# Shaping a nanobody against the sigma factor SigS

The target is RNA polymerase sigma factor SigS from Cytophagales, possibly a single domain of it: MSFEKDFIKTIQEKSGIINSICSAYFPKLDDFKDARQDVILQLWRSFPTFRSESKISTWIYKVALNTIIAKSKKVQKHKLNEPISQAHIDQISSSTDLLADGTQEFTWLVSKLDDCDKGIFMLLVEGYTNKEIALILNLTATNVSTRLNRLKNKLKDRYLNEYK

The starting binder is a nanobody of 123 residues: QVQLQESGGGLVQAGGSLRLSCAASERTNSIHVYGWFRQAPGREREFLAQIGRIFGFTYYAESVKDRTTISRDNAKNTVYLEMNNLNADDTGIYFCAASHRPIRGPNSPVDYWGQGTQVTVSS

Modelled complex:
Amino acid sequence: MSFEKDFIKTIQEKSGIINSICSAYFPKLDDFKDARQDVILQLWRSFPTFRSESKISTWIYKVALNTIIAKSKKVQKHKLNEPISQAHIDQISSSTDLLADGTQEFTWLVSKLDDCDKGIFMLLVEGYTNKEIALILNLTATNVSTRLNRLKNKLKDRYLNEYK
Amino acid sequence: QVQLQESGGGLVQAGGSLRLSCAASERTNSIHVYGWFRQAPGREREFLAQIGRIFGFTYYAESVKDRTTISRDNAKNTVYLEMNNLNADDTGIYFCAASHRPIRGPNSPVDYWGQGTQVTVSS
């Protein structure tokens, strides 16, 4: 299987994760599509160096969340003239829109959180530990703990009473 | 596709305590809350307690909050109900529940039910 075909198959199988993250941050369709394209391009860029050191889902969460959270995503210094074509990106984007398990049911809960806290919460929902979240988001464990404590207090009423 | 299995029911003496367990048999990342309900003979199903999966926020029915504790072991994917100072009115079938949305009170929708476990309080 060619390198490009292997990438496309891998990402199509996990497109639900990509869509779930992008939709949580960008509810407007055009922004969602732009974010998804950026995430796919960054996944392509890192695919040659991706190893089975972690689960594919963890790699996708790391790349997608850091792509979206980093405001300098549009900074050109790391932008490659990538070999993957727009047609391949479109092929991935046209796959089924199954969302990642666990995050879609909480989109209503997190709608007002800042981008970092959204990322922390989405990873917490998926069962990552504070140490794993810190590594994925390039934060200190202390920063993650502080943000989670603040988040817990902020979300208490929403978590218990979603229809008020 | 969440399957819930209760255990720990049976005969308990008045003034005693019960501890029920509910094992969830699959990954439950889409579950928002777990809860316990009970149904006495000839009565409607009654909400007892809920616990949130992520932060562990608890909510109790007023009628039982002073003697009831809900808890969860994330590693075992198991939810517990402890109730003290039992009386005859506590006799009934106790149900584990799970929902994708908060159980805000006794009439909230529940997405998954366990089979139930009988608790009988003798005087």

The site is a mostly helical surface of SigS that mixes hydrophobic and charged side chains. The nanobody meets it mainly through CDR2, where I54 rests on target L124 and V125, F55 sits among target F121, L124, L151, K152 and L155, and F57 lies along the target helix from K152 to Y159. Binder N29 and H32 in CDR1 and R104 in CDR3 also touch the target.

Residues are numbered sequentially along each chain, without an antibody numbering scheme. The structures and binding effects described here may be plausible, but all are computed and none is measured.

## 1. What happens with I54L and F55L together?

This candidate scores below the starting design, which remains the running best. Both CDR2 residues originally lie against the hydrophobic patch around target L124, and with two leucines the nanobody has no reliably modelled placement. Leucine is also hydrophobic, so the patch may care about shape as well: a flat ring at 55, a branch near the backbone at 54, or both.

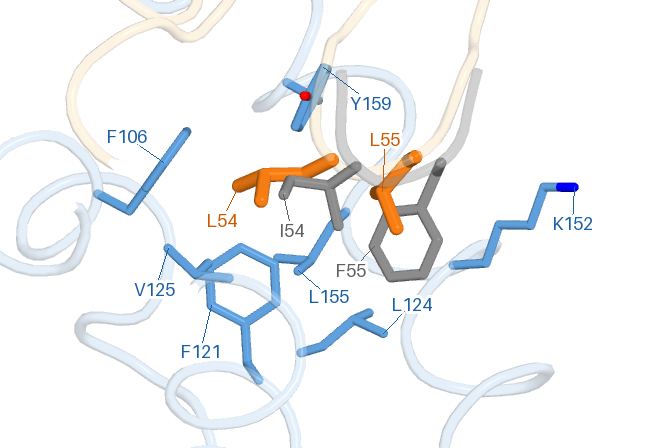
Binder I54L and F55L near target F121, L124, V125 and L155, with old side chains in gray, new ones in orange and target residues in blue. Here and below, any dashes link polar atoms that lie close in one sampled model; the text goes by what most predictions agree on, which may be fewer bonds.

## 2. What does the hydroxyl added by F55Y do?

With F55Y, predicted affinity is higher, and this candidate becomes the running best. The tyrosine keeps the packing against target F121, L151 and K152, gives up L124 and L155, and makes a hydrogen bond to the backbone of target L148. A ring with a polar tip seems to suit a hydrophobic patch that has backbone within reach.

The nanobody also shifts. Binder H32 now touches target V125, while in CDR3 R101 forms a salt bridge with target E105 and P102 leans on the same glutamate. Some of the gain may come from this repositioning.

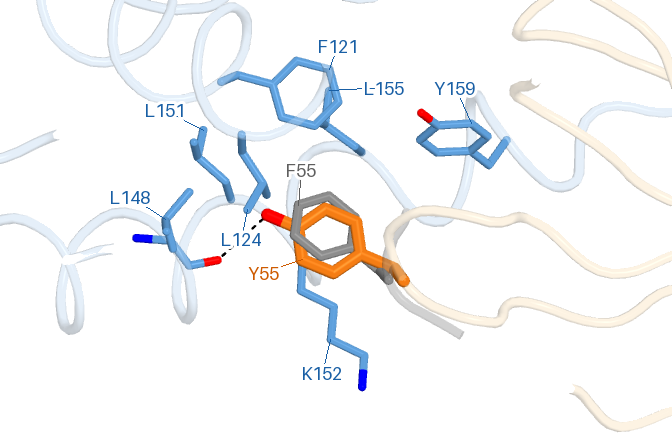
Binder F55Y among target F121, L148, L151 and K152.

## 3. How do F57Y and P102F fare as a pair?

The pair scores far below the running best and is dropped. Beforehand, F57 in CDR2 lies against target K152, K156 and Y159, and P102 in CDR3 against target E105, F106 and L109. Afterward, the complex is too uncertain to read. Both replacements enlarge residues already in contact, so crowding is possible, but this candidate cannot separate their effects.

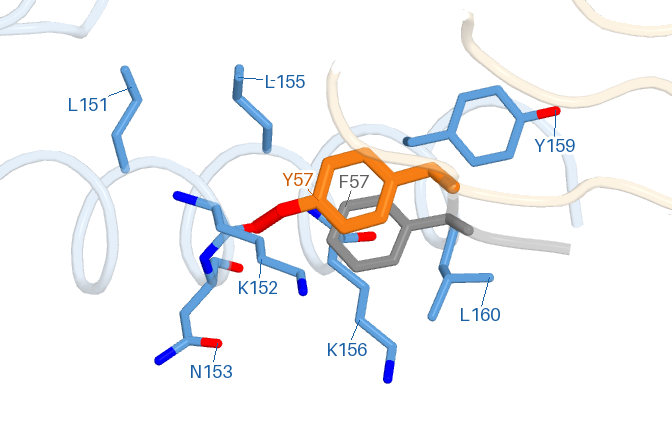
Binder F57Y beside target K152, K156 and Y159.

## 4. What does P102F do by itself?

Predicted affinity is far lower with P102F alone, so the running best stands. Proline's fit against target E105, F106 and L109 gives way to no dependable binding arrangement. Proline restricts the backbone, whereas phenylalanine frees it and adds a large ring. In this sequence, CDR3 may be unable to absorb that change.

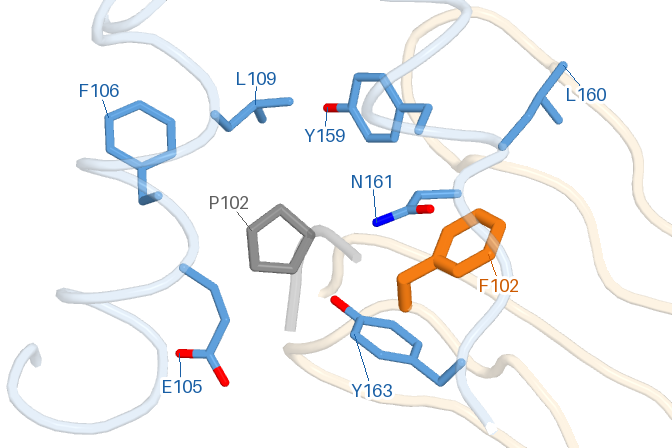
Binder P102F with target E105, F106 and L109.

## 5. Where does F57Y combined with G105R land?

It lands far below the running best by the score, and neither replacement is kept. Binder G105 in CDR3 only grazes target Y163, while F57 is settled against target K152, K156 and Y159. The candidate has no trustworthy placement, so contacts cannot show whether the added hydroxyl, the long charged side chain or the combination is responsible.

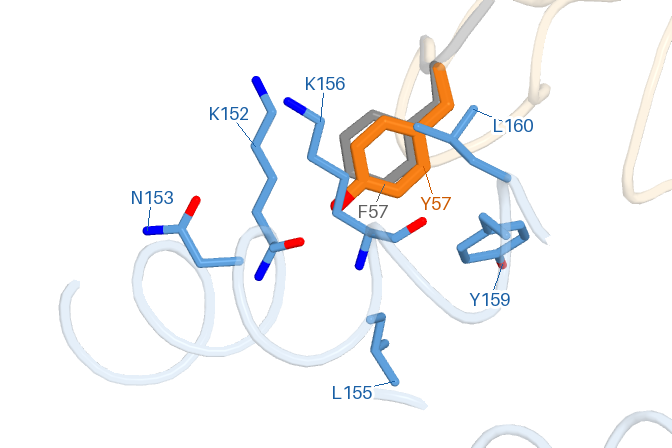
Binder F57Y near target K152, L155, K156 and Y159.

## 6. What comes of H32N with I103M?

The candidate is far inferior by the score and is set aside. In the running best, H32 in CDR1 touches target F106 and V125, and I103 in CDR3 touches target W108, L109 and Y163. Neither new residue can be located with confidence. Asparagine removes a ring and methionine trades a branched side chain for a flexible one, so either could loosen the hydrophobic packing.

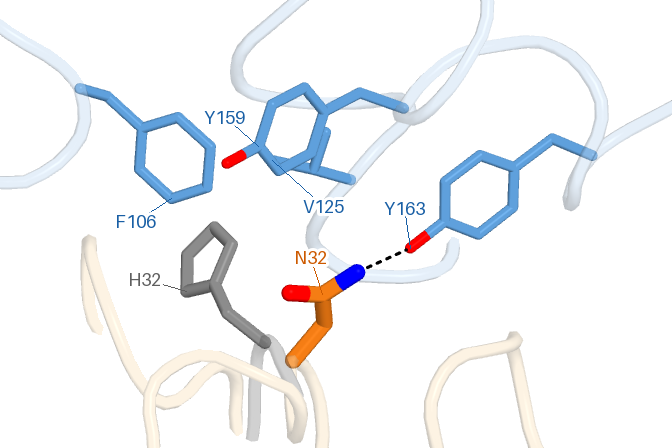
Binder H32N with target F106, V125 and Y159.

## 7. How does F57Y behave alongside I103V?

Together they give a far lower predicted affinity, leaving the running best unchanged. Valine shortens the side chain that reaches target W108, L109 and Y163, and tyrosine adds a hydroxyl to the ring beside target K152, K156 and Y159. No clear complex emerges. Every candidate containing F57Y has fallen a long way, which casts suspicion on it, although each carries another replacement too.

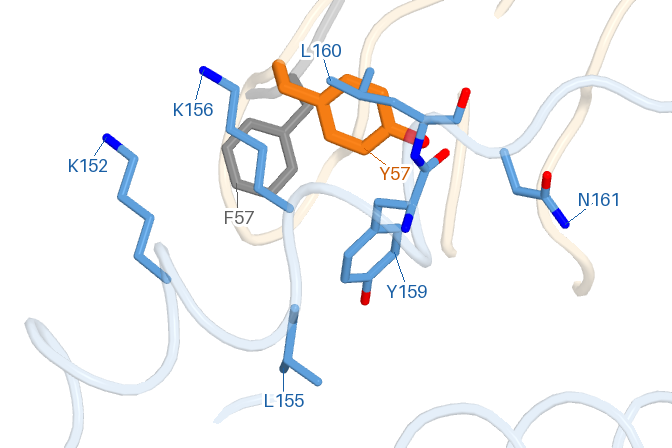
Binder F57Y alongside target K152, K156, Y159 and L160.

## 8. What is the effect of H32I and G105L?

This pair scores below the running best and is not carried forward. Isoleucine replaces the histidine beside target F106 and V125, and leucine replaces the glycine that brushes target Y163. Hydrophobic side chains look reasonable next to such partners, yet the modelled placement becomes uncertain. Extra hydrophobicity alone is apparently not enough here.

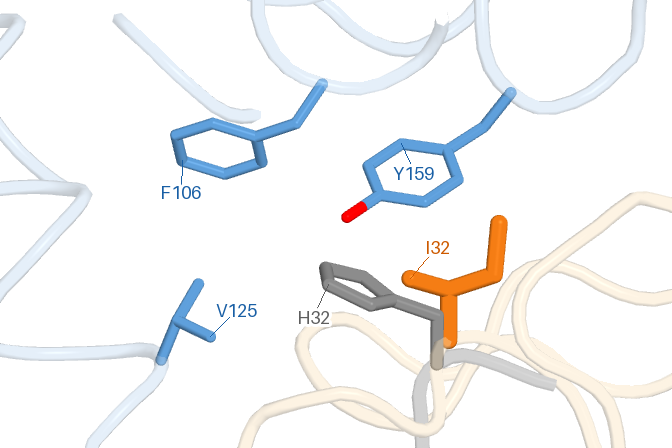
Binder H32I next to target F106, V125 and Y159.

## 9. What happens when P102F is paired with G105R?

Predicted affinity is higher, and both replacements enter the running best. Binder F102 keeps proline's target partners E105, F106 and L109, reaches V125 as well, and makes a backbone hydrogen bond to E105. Where glycine offered almost nothing, binder R105 forms a salt bridge with target E162.

Nearby, binder I103 gains a backbone hydrogen bond to target E105 and packing against Y159. In exchange, binder H32 leaves target F106 and V125, and binder R101 loses its salt bridge.

P102F alone scores far lower on the same background, and so does G105R with F57Y. The benefit therefore depends on context. One possibility is that the arginine holds CDR3 in a shape that makes room for the ring, though G105R is never tried alone.

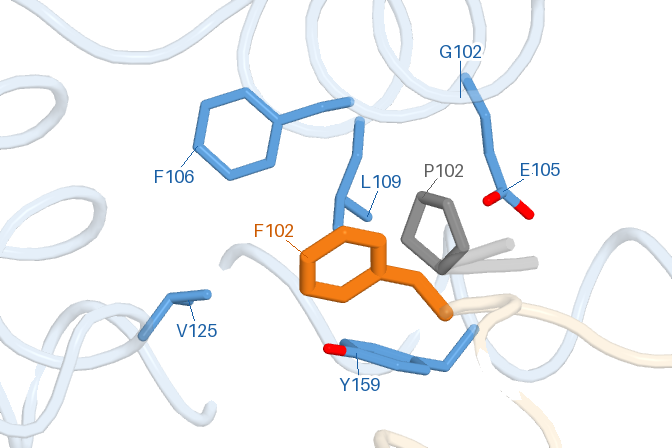
Binder P102F among target E105, F106, L109 and V125.

## 10. Does Y59V make a difference?

Y59V scores about level with the running best, which keeps its tyrosine. This CDR2 position touches target Y163 with either side chain. The much smaller valine seems to supply enough surface, suggesting that the ring and hydroxyl contribute little here.

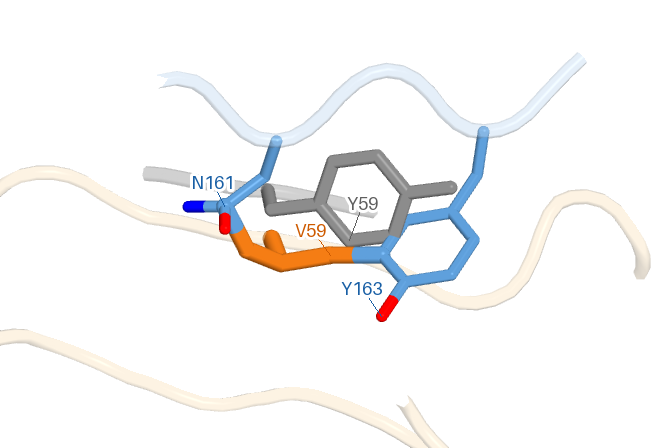
Binder Y59V near target N161 and Y163.

## 11. How does I54L fare on its own?

By the score, I54L is far inferior, and isoleucine stays. Binder I54 fits against target F121, L124 and V125, whereas the leucine version finds no convincing placement. The two side chains have the same atoms and differ in where they branch, so this patch probably selects for shape. The same replacement may have contributed to the drop in candidate 1.

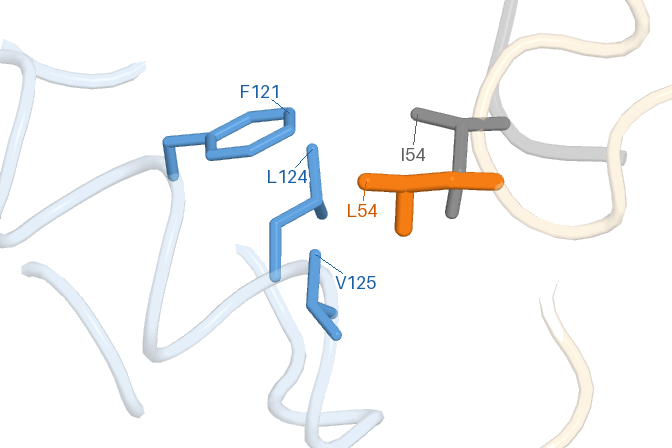
Binder I54L with target F121, L124 and V125.

## 12. What follows from R101T?

Predicted affinity is far lower with R101T, so the arginine is retained. In the running best, this CDR3 residue lies against target E105 without a salt bridge. With threonine, the complex cannot be modelled reliably. A short, neutral side chain plausibly loses both the reach and the general attraction that arginine offers an acidic neighbor.

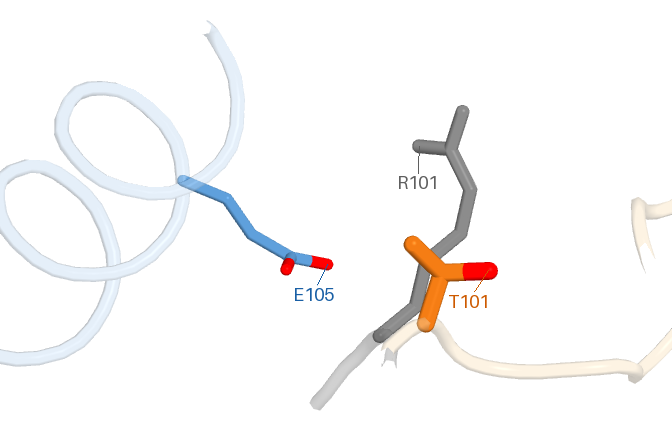
Binder R101T beside target E105.

## 13. What do I103L and R104P do to the design?

They leave it scoring far below the running best, and both are discarded. In CDR3, I103 makes a backbone hydrogen bond to target E105 and touches W108, Y159 and E162. Leucine loses that bond and touches target L109 and Y159. At binder position 104, the backbone hydrogen bond moves from target Y163 to Y159.

Elsewhere, binder F57 loses target Y159, binder Y55 gains target L124 and L155, and binder R105 gains a salt bridge with target E105. These mixed changes do not fully explain so large a drop. Proline may bend the loop unfavorably, but its effect is not isolated.

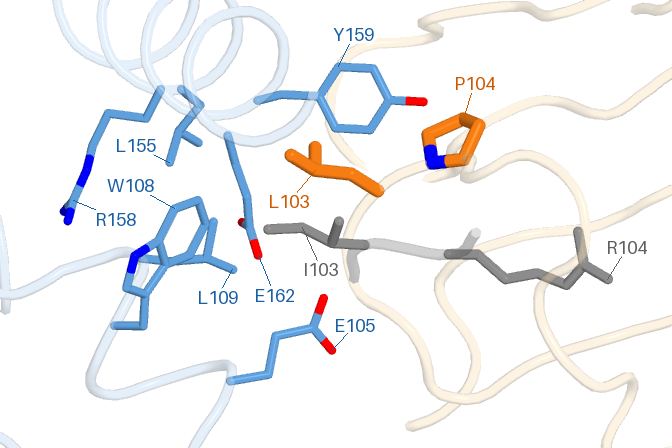
Binder I103L and R104P near target E105, W108, L109, Y159 and E162.

## 14. How does G52T with I103V compare?

This candidate is far superior by the score and becomes the running best. In CDR2, G52 has no lasting contact, while threonine reaches target Y159. In CDR3, V103 keeps the backbone hydrogen bond to target E105 and the packing against Y159, letting go of W108 and E162. Binder R101 also recovers its salt bridge with target E105.

Small branched side chains from two loops now meet the same target tyrosine, which may make a snugger fit. Neither replacement can take sole credit, and I103V also appears in the much lower-scoring candidate 7, with a different partner and background.

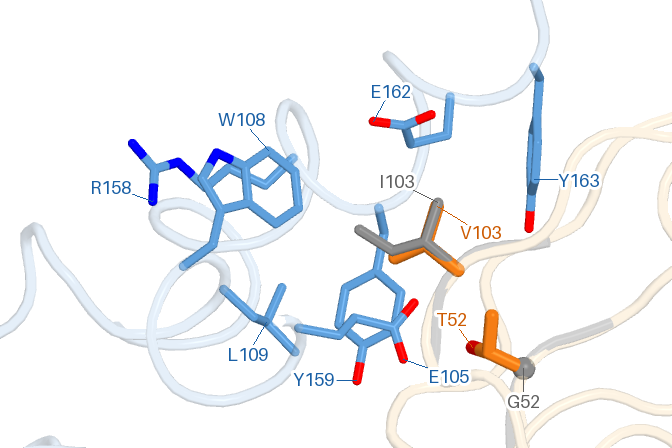
Binder G52T and I103V with target E105, W108, Y159 and E162.

## 15. Does it matter if R104K swaps one positive side chain for another?

Predicted affinity is essentially unchanged, and the running best keeps R104. In this background, neither arginine nor lysine holds a steady contact with the target, which fits a conservative swap having little effect at this CDR3 position.

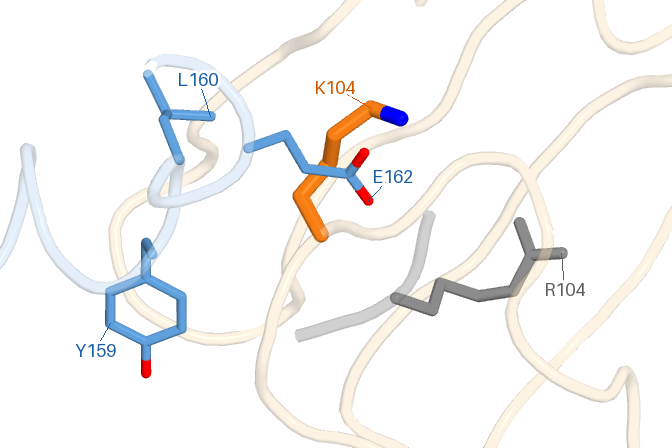
Binder R104K near target Y159, L160 and E162.

## The resulting design and what SigS asks of a binder

The best design overall is candidate 14, which carries G52T, F55Y, P102F, I103V and G105R. It scores far above the start, and its interface is predicted with confidence.

Its sequence is: QVQLQESGGGLVQAGGSLRLSCAASERTNSIHVYGWFRQAPGREREFLAQITRIYGFTYYAESVKDRTTISRDNAKNTVYLEMNNLNADDTGIYFCAASHRFVRRPNSPVDYWGQGTQVTVSS

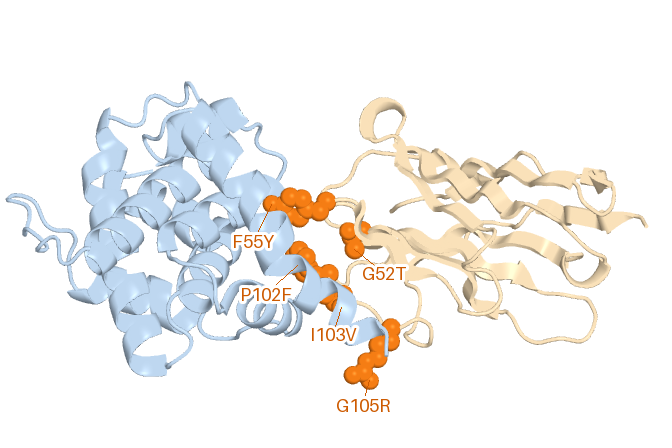
The whole final complex, with the target in pale blue, the binder in pale orange and side chains that differ from the start as orange spheres.

In CDR2, the predictions favor closely fitted hydrophobic side chains. Isoleucine at 54 suits target F121, L124 and V125, and tyrosine at 55 combines ring packing with a hydrogen bond to the backbone of target L148. Binder F57 covers target K152, K156 and Y159, and a small threonine at 52 also meets Y159. Binder N29 and R53 add hydrogen bonds to the target backbone at E126 and V125, respectively, though neither position is varied.

In CDR3, they favor positive charges flanking a hydrophobic center. Binder R101 pairs with target E105, and binder R105 with target E162. Between them, an aromatic F102 and a compact V103 supply packing while their backbones hydrogen bond to target E105. F102 is best kept with R105, and V103 with T52, since the predicted gains come in those pairs.

The predictions argue against leucine at binder position 54, threonine at 101 and phenylalanine at 102 without R105. F57Y, H32N, H32I, I103M, I103L, R104P and G105L also deserve caution, though they are seen only in paired replacements. Binder positions 59 and 104 look more forgiving, accepting valine and lysine, respectively, with little change in predicted affinity.